# Side-chain swaps in a nanobody against a DUF6950 domain-containing protein

The target is a DUF6950 domain-containing protein from Hyphomicrobiales, or possibly one domain of it: MNLKAFIEAPRHHAWGGVDGDDCMTLLATWVAEITGVDPAASLRGTYRDREGADAIIAEAGGMVPLVERLVLPSLCRRVQLPADGDIAVVAGPDGHEAGAIRFGPLWAMMSLRGVMAKRWDAKAIWRPIHA

The starting nanobody, numbered sequentially rather than by an antibody scheme, is: QVQLQESGGGLVQAGGSLRLSCAASGRTLDTVAFGWYRQAPGKEREFVATILEDVLIIYADSVKGRFTISRDNAKNTVYLQMNSLKPEDTAVYYCAAAINFIISEAVRESQYDYWGQGTQVTVSS

Here is the predicted structure of the unmutated complex.
Amino acid sequence: MNLKAFIEAPRHHAWGGVDGDDCMTLLATWVAEITGVDPAASLRGTYRDREGADAIIAEAGGMVPLVERLVLPSLCRRVQLPADGDIAVVAGPDGHEAGAIRFGPLWAMMSLRGVMAKRWDAKAIWRPIHA
Amino acid sequence: QVQLQESGGGLVQAGGSLRLSCAASGRTLDTVAFGWYRQAPGKEREFVATILEDVLIIYADSVKGRFTISRDNAKNTVYLQMNSLKPEDTAVYYCAAAINFIISEAVRESQYDYWGQGTQVTVSS
Repeated sequence: MNLKAFIEAPRHHAWGGVDGDDCMTLLATWVAEITGVDPAASLRGTYRDREGADAIIAEAGGMVPLVERLVLPSLCRRVQLPADGDIAVVAGPDGHEAGAIRFGPLWAMMSLRGVMAKRWDAKAIWRPIHA
Repeated sequence: QVQLQESGGGLVQAGGSLRLSCAASGRTLDTVAFGWYRQAPGKEREFVATILEDVLIIYADSVKGRFTISRDNAKNTVYLQMNSLKPEDTAVYYCAAAINFIISEAVRESQYDYWGQGTQVTVSS
């Protein structure tokens, strides 16, 4: 599935990322489309709410360390400048973080209402390694 | 705090063309999407087109192949090129802008935060 088709597909929010995605698992679903390996496989279904997600993030030391643990070095490489299809941890002006996928000049992220596109700042960016 | 002003409406013969413009002013840095809606007399307002930056464009089925949405970021202006106009296209056309854009809900009016006052398009047979 190409990037445009992935972003446009009907998607819904689900804590734990089993029958949907949340702010952590959307980027993992995209990496799985590119690489054939789901970096979040061990996390899916292990939590069912925001508090469970927050606990996993806190245990990893933050969302950036969590994503790096899941995708480096075999699935992605760290990059400094975004390109279409890159994944990132992004932050809004109030400091809220989300996992996101680069789509043109925007970051696509999972919200409670579906995939939302925003101009947030990236804290870290990774590029999936194509097979 | 975004203001939208439509222009370019008017009277045109069926089969003709018009180009609508929507000038955005104010705090436009956070807007990510622009859309066009139209409302004919006695009908509900309906989706026409939306453009998410320069990467995603969605059209209503009734205008596909005839209308083209585009934007000029340097001028903060969105355009709707309307070709092969039909009497059924007669409506007030509204420009809309969104800060938070849910891609799967592109046609839903409620996600557009700012609206223009509209410009009349009349297509005579």

Nothing here is measured, and all structures and effects on binding are computed predictions.

## E105T

Binder E105, in CDR3, forms a salt bridge with target R113. What happens if threonine takes its place?

The swap is predicted to be neutral. T105 has no lasting contact with the target, which suggests that this salt bridge adds little. The starting design remains the parent, the best design so far and the basis for the next variant.

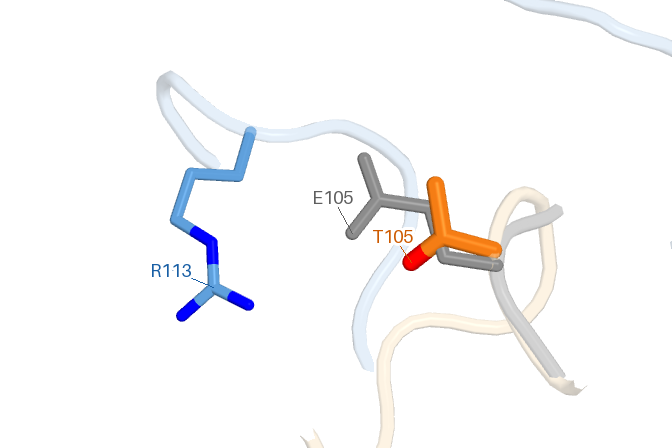
E105T beside target R113, with the old side chain gray, the new one orange and target residues blue. These views use one predicted model apiece and draw its polar contacts as dashes; the discussion ignores those that don't recur across predictions.

## T31D and I99E

Binder T31, in CDR1, hydrogen-bonds through its backbone to target R119, while I99, in CDR3, grazes target A117. What does making both acidic do?

The pair is predicted to be highly beneficial and becomes the parent. D31 lies against target K118 in a salt bridge, and the E99 backbone hydrogen-bonds to the same lysine. Elsewhere, binder N100 gains a backbone hydrogen bond to target R113, while binder F101 loses its own to A117. Matching the lysine's charge probably helps, though neither swap is tested alone.

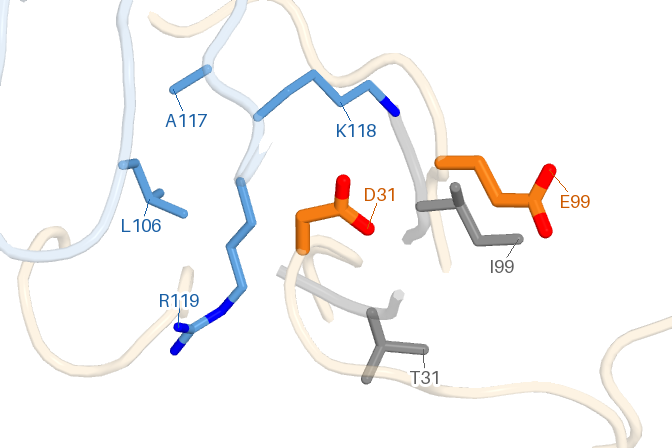
T31D and I99E with target L106, A117, K118 and R119.

## V55I

In CDR2, binder V55 rests against target F103 and P105. How does the slightly larger isoleucine compare?

It is predicted to be tolerated, with no clear gain, so the parent stays. I55 keeps those neighbors and also reaches target G104. The patch seems to have room for an extra carbon without rewarding it.

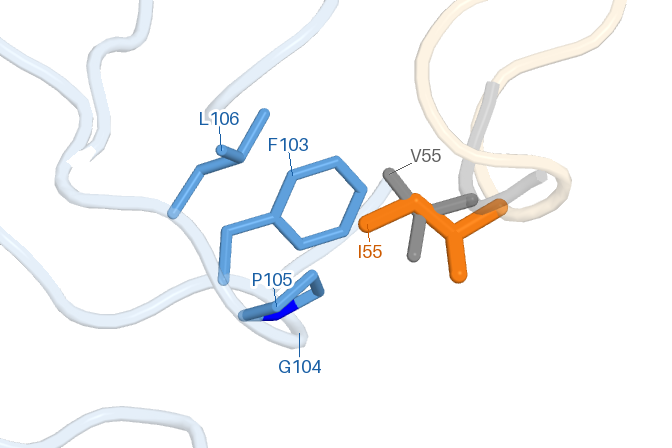
V55I with target F103, G104, P105 and L106.

## E99I and F101L

The backbone of binder E99 bonds to target K118, and nearby F101 brushes target V115, M116 and A117. What if these CDR3 residues become isoleucine and leucine?

Together they are predicted to be advantageous, and both are carried forward. The restored I99 keeps the backbone bond, which evidently needs no acidic side chain. L101 only skims V115 and M116, and binder E53 regains contact with target P105. Leucine may fit the loop more easily, but the gain cannot be assigned to either swap.

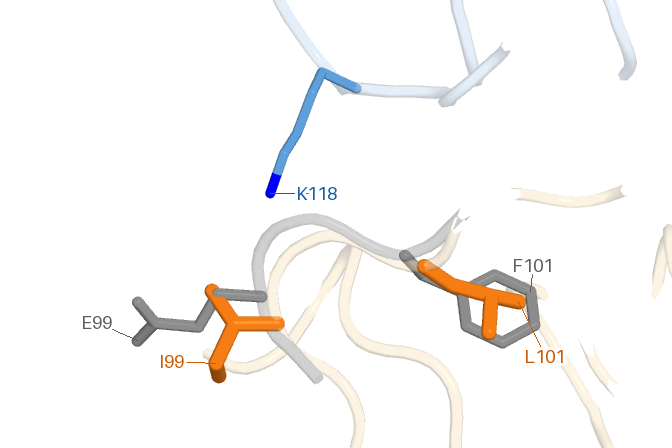
F101L and E99I with target K118.

## L56N

Binder L56, in CDR2, leans on E8 in a target helix. What comes of putting a polar asparagine there?

The predicted effect is neutral, and the parent keeps leucine. N56 hydrogen-bonds to E8, apparently an even trade for the lost nonpolar contact.

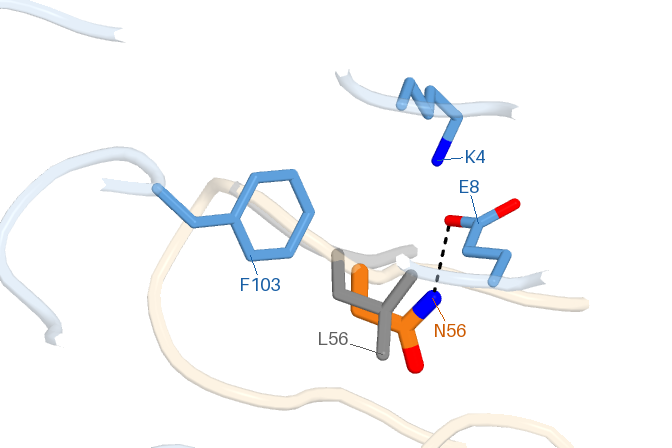
L56N with target K4, E8 and F103.

## D31N and S104Y

Binder D31 contacts target K118 and hydrogen-bonds to the R119 backbone, while S104, in CDR3, sits against target P10. How do asparagine and tyrosine fare in their places?

This variant is predicted to be deleterious and is set aside. N31 still touches K118 but loses the bond to R119, and binder D30 also loses contact with that arginine. Y104 covers target A9 and P10. The cost could come from the missing charge, the bulky ring or both.

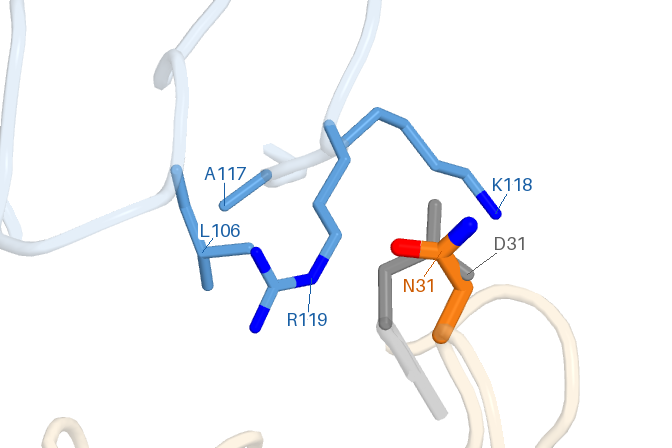
D31N with target L106, A117, K118 and R119.

## I103Y and S104E

Binder I103, in CDR3, nestles against target I7 and E8 and pairs its backbone with that of V115. What if it becomes tyrosine while S104, next to target P10, becomes glutamate?

The combination is predicted to be severely damaging, so the parent stands. Y103 keeps the backbone pairing and the I7 contact but exchanges E8 for target F103, M116 and A117. E104 stays on P10 and hydrogen-bonds to the backbone of target R11. These added contacts do not explain the loss, though the ring may fit poorly or the acid may be costly to shield from water.

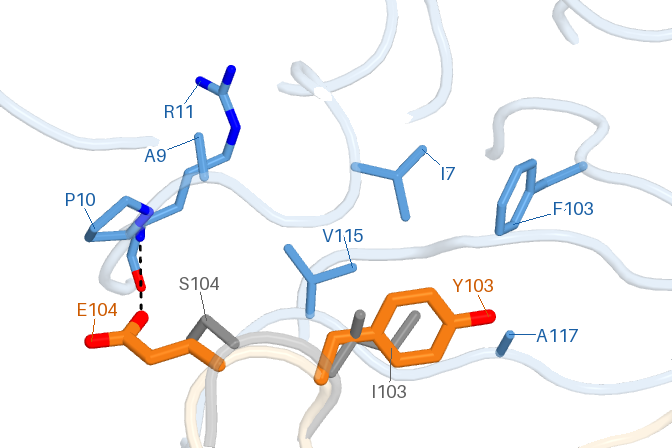
I103Y and S104E with target I7, P10, R11, F103, V115 and A117.

## D31W

What happens when binder D31, which engages target K118 and the R119 backbone, is swapped alone for tryptophan?

A strongly deleterious effect is predicted, and aspartate stays. W31 finds no stable contact. Binder D30 loses touch with R119, and the backbone bonds from binder I99 to K118 and from N100 to target R113 disappear. The large ring probably cannot fit where aspartate sits, unsettling both CDR1 and CDR3.

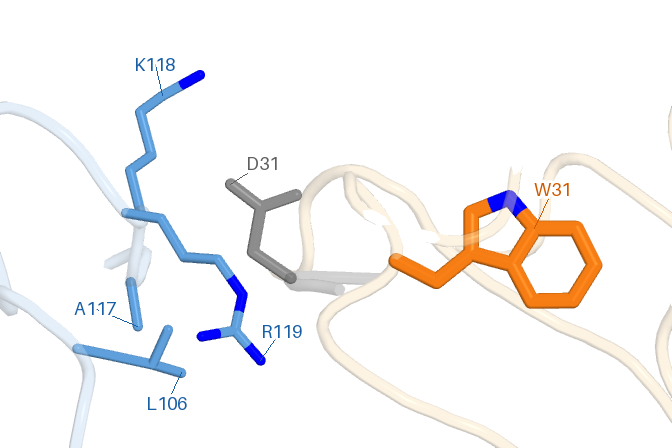
D31W with target L106, A117, K118 and R119.

## D31E and L56Y

Glutamate lengthens binder D31 beside target K118 and R119, and tyrosine replaces L56 against target E8. What is their joint effect?

They are predicted to be damaging, and neither is kept. E31 touches both basic residues and retains the bond to the R119 backbone, while Y56 spreads over target K4, E8 and F103. Contact with target M116 passes from binder N100 to I102. Nothing in these contacts clearly accounts for the decline.

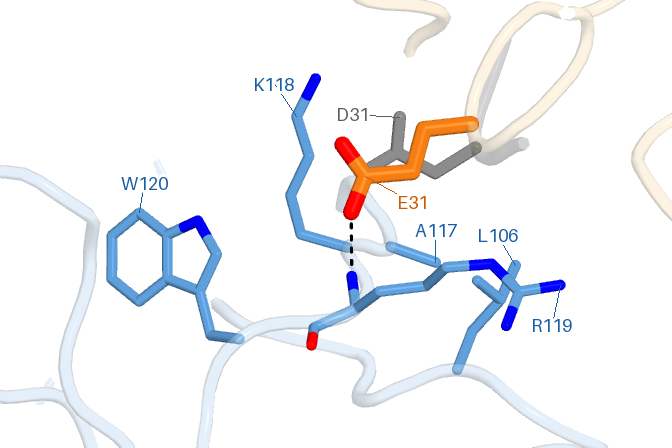
D31E with target L106, A117, K118, R119 and W120.

## S104V

Binder S104 lies against P10 in a target loop. How does valine do there, with no other change?

The swap is predicted to be deleterious, leaving the parent as it is. V104 makes only glancing contact with target E8, A9 and P10, and neighboring binder I103 loses its contact with target I7. The branched side chain may nudge this stretch of CDR3 out of position.

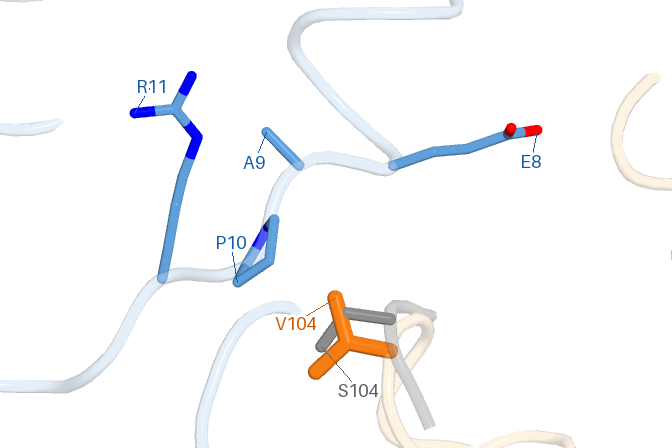
S104V with target E8, A9, P10 and R11.

## L101W

Binder L101 just reaches target V115 and M116. What does tryptophan do at this CDR3 position?

It is predicted to be damaging, so leucine remains. Despite its size, W101 only grazes target R113, V115 and M116, and binder I103 again parts from target I7. The extra bulk seems to disturb the loop without finding a pocket to fill.

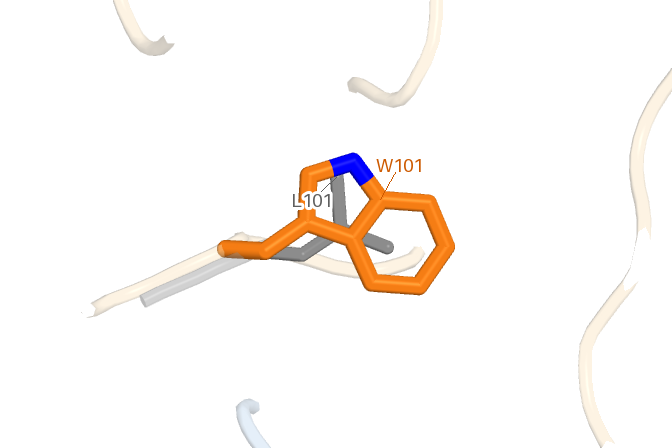
L101W, with no target residue near enough to be drawn.

## E53W and S104H

Binder E53, in CDR2, contacts target P105 and L106 and forms a salt bridge with R119. What follows if it becomes tryptophan while S104, on target P10, becomes histidine?

The pair is predicted to be neutral and is not carried forward. W53 retains only the P105 contact, while H104 touches target A9 and P10. The salt bridge may be dispensable, or the swaps may offset each other.

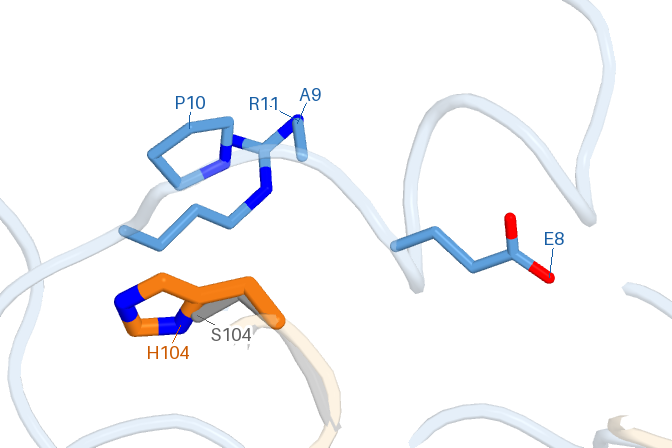
S104H with target E8, A9, P10 and R11.

## L56F and S104L

Binder L56 meets target E8, and S104 meets target P10. What if both grow, into phenylalanine and leucine?

The outcome is predicted to be deleterious, and the parent is unchanged. F56 still rests on E8, and L104 reaches target A9 as well as P10, so the contacts offer no clear cause. Given the valine result, a nonpolar residue at 104 is a plausible but unproven culprit.

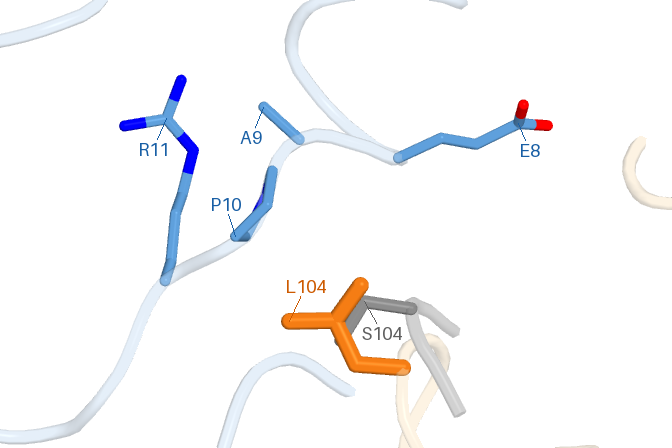
S104L with target E8, A9, P10 and R11.

## V55I and I102V

Binder V55 lies along target F103, G104 and P105, and I102, in CDR3, along target R113 and G114. What happens when the first gains a carbon and the second loses one?

These swaps are predicted to be tolerated but do not displace the parent. I55 has the same neighbors, and V102 keeps its own while adding target M116. Both sites appear to accept small changes among branched nonpolar residues.

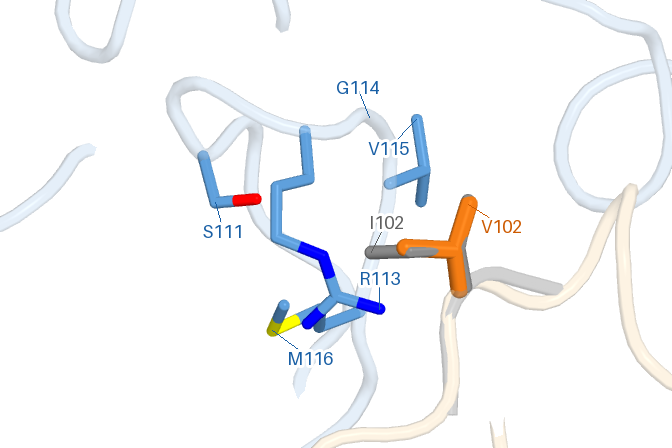
I102V with target S111, R113, G114, V115 and M116.

## I58K

Binder I58, in CDR2, has no consistent contact with the target. What does lysine do in its place?

The swap is predicted to be beneficial, and this variant becomes the parent. K58 forms a salt bridge with target E8, and binder D31 gains contact with target R119. The long, positive side chain probably helps by reaching an acid that isoleucine cannot engage.

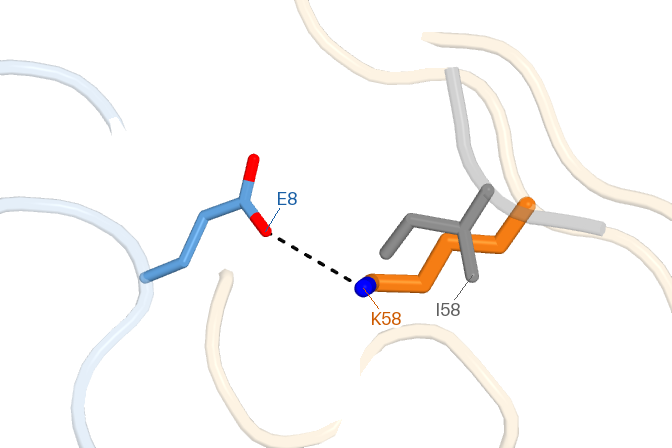
I58K with target E8.

## D31G and Q111E

Binder D31 now forms a salt bridge with target K118 and bonds to the R119 backbone, while Q111, in CDR3, hydrogen-bonds to target R113. How do glycine and glutamate compare?

The net effect is predicted to be neutral, so the parent stays. G31 has only faint contacts, and binder D30 loses its salt bridge with R119, but E111 forms one with R113. The new charge pair may compensate for the losses, and glycine adds none of tryptophan's bulk.

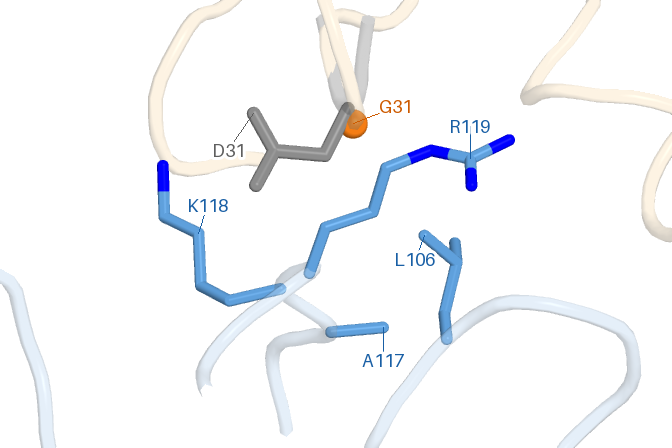
D31G with target L106, A117, K118 and R119.

## I102D

Binder I102 presses against target R113 and G114. What results from placing aspartate beside that arginine?

It is predicted to be damaging and is dropped. D102 touches only G114 and makes no salt bridge with R113, while binder D31 loses its bridge to target K118. This position probably suits nonpolar contact with the arginine, and an opposite charge nearby is no guarantee of pairing.

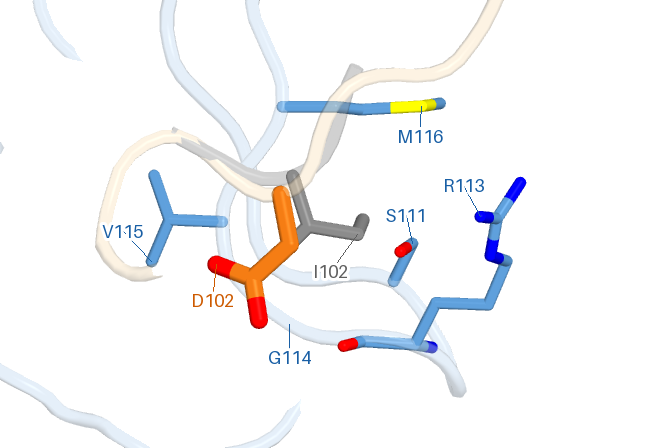
I102D with target S111, R113, G114, V115 and M116.

## D54L and N100D

Binder D54, in CDR2, skims target P105, while N100, in CDR3, touches target M116 and hydrogen-bonds to K118 and R113. What if they become leucine and aspartate?

The variant is predicted to be neutral, and the parent is retained. L54 makes no lasting contact. D100 keeps the M116 and R113 contacts and forms a salt bridge with K118, but binder D31 loses its own. The acids may be competing for the same lysine.

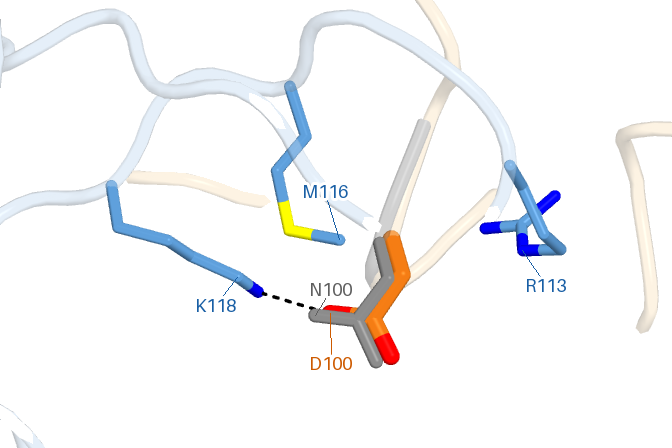
N100D with target R113, M116 and K118.

## T31D, I58K and F101L together

Which design comes out best?

The last parent, which differs from the start by these swaps, is predicted to be highly advantageous by comparison, and its interface is modelled with confidence. Its sequence is: QVQLQESGGGLVQAGGSLRLSCAASGRTLDDVAFGWYRQAPGKEREFVATILEDVLIKYADSVKGRFTISRDNAKNTVYLQMNSLKPEDTAVYYCAAAINLIISEAVRESQYDYWGQGTQVTVSS

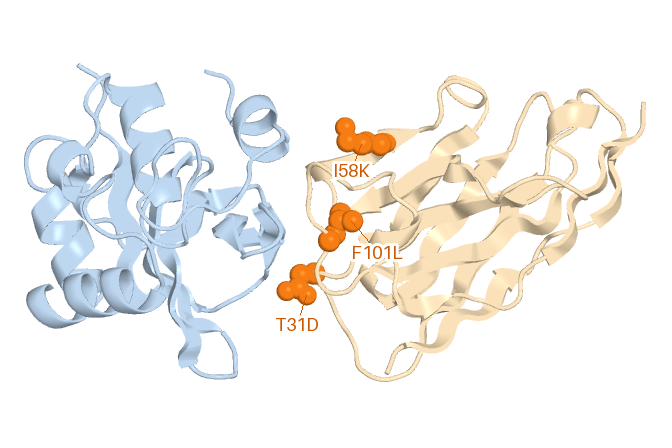
The final complex, with the target pale blue, the binder pale orange and side chains that differ from the start as orange spheres.

## What does this target want from a binder?

The predictions favor acidic residues facing target K118 and R119, supplied by binder D30, D31 and E53, and a lysine at binder 58 to reach target E8. Aspartate is the best-supported choice at 31, although glycine is tolerated alongside Q111E. Not every salt bridge counts, as the one from binder E105 is predicted to be expendable.

In CDR3, they favor preserving the backbone bonds from I99, N100 and I103 to target K118, R113 and V115. The preferred side chains are modest in size: leucine at 101, isoleucine or valine at 102, isoleucine at 103 and serine at 104, where histidine is tolerated together with E53W. In CDR2, position 55 accepts valine or isoleucine, and 56 leucine or asparagine.

The predictions argue against tryptophan at binder 31 or 101, aspartate at 102 and valine at 104. Aromatic rings at 56 or 103 and most larger residues at 104 also look unfavorable, though that evidence comes only from paired swaps.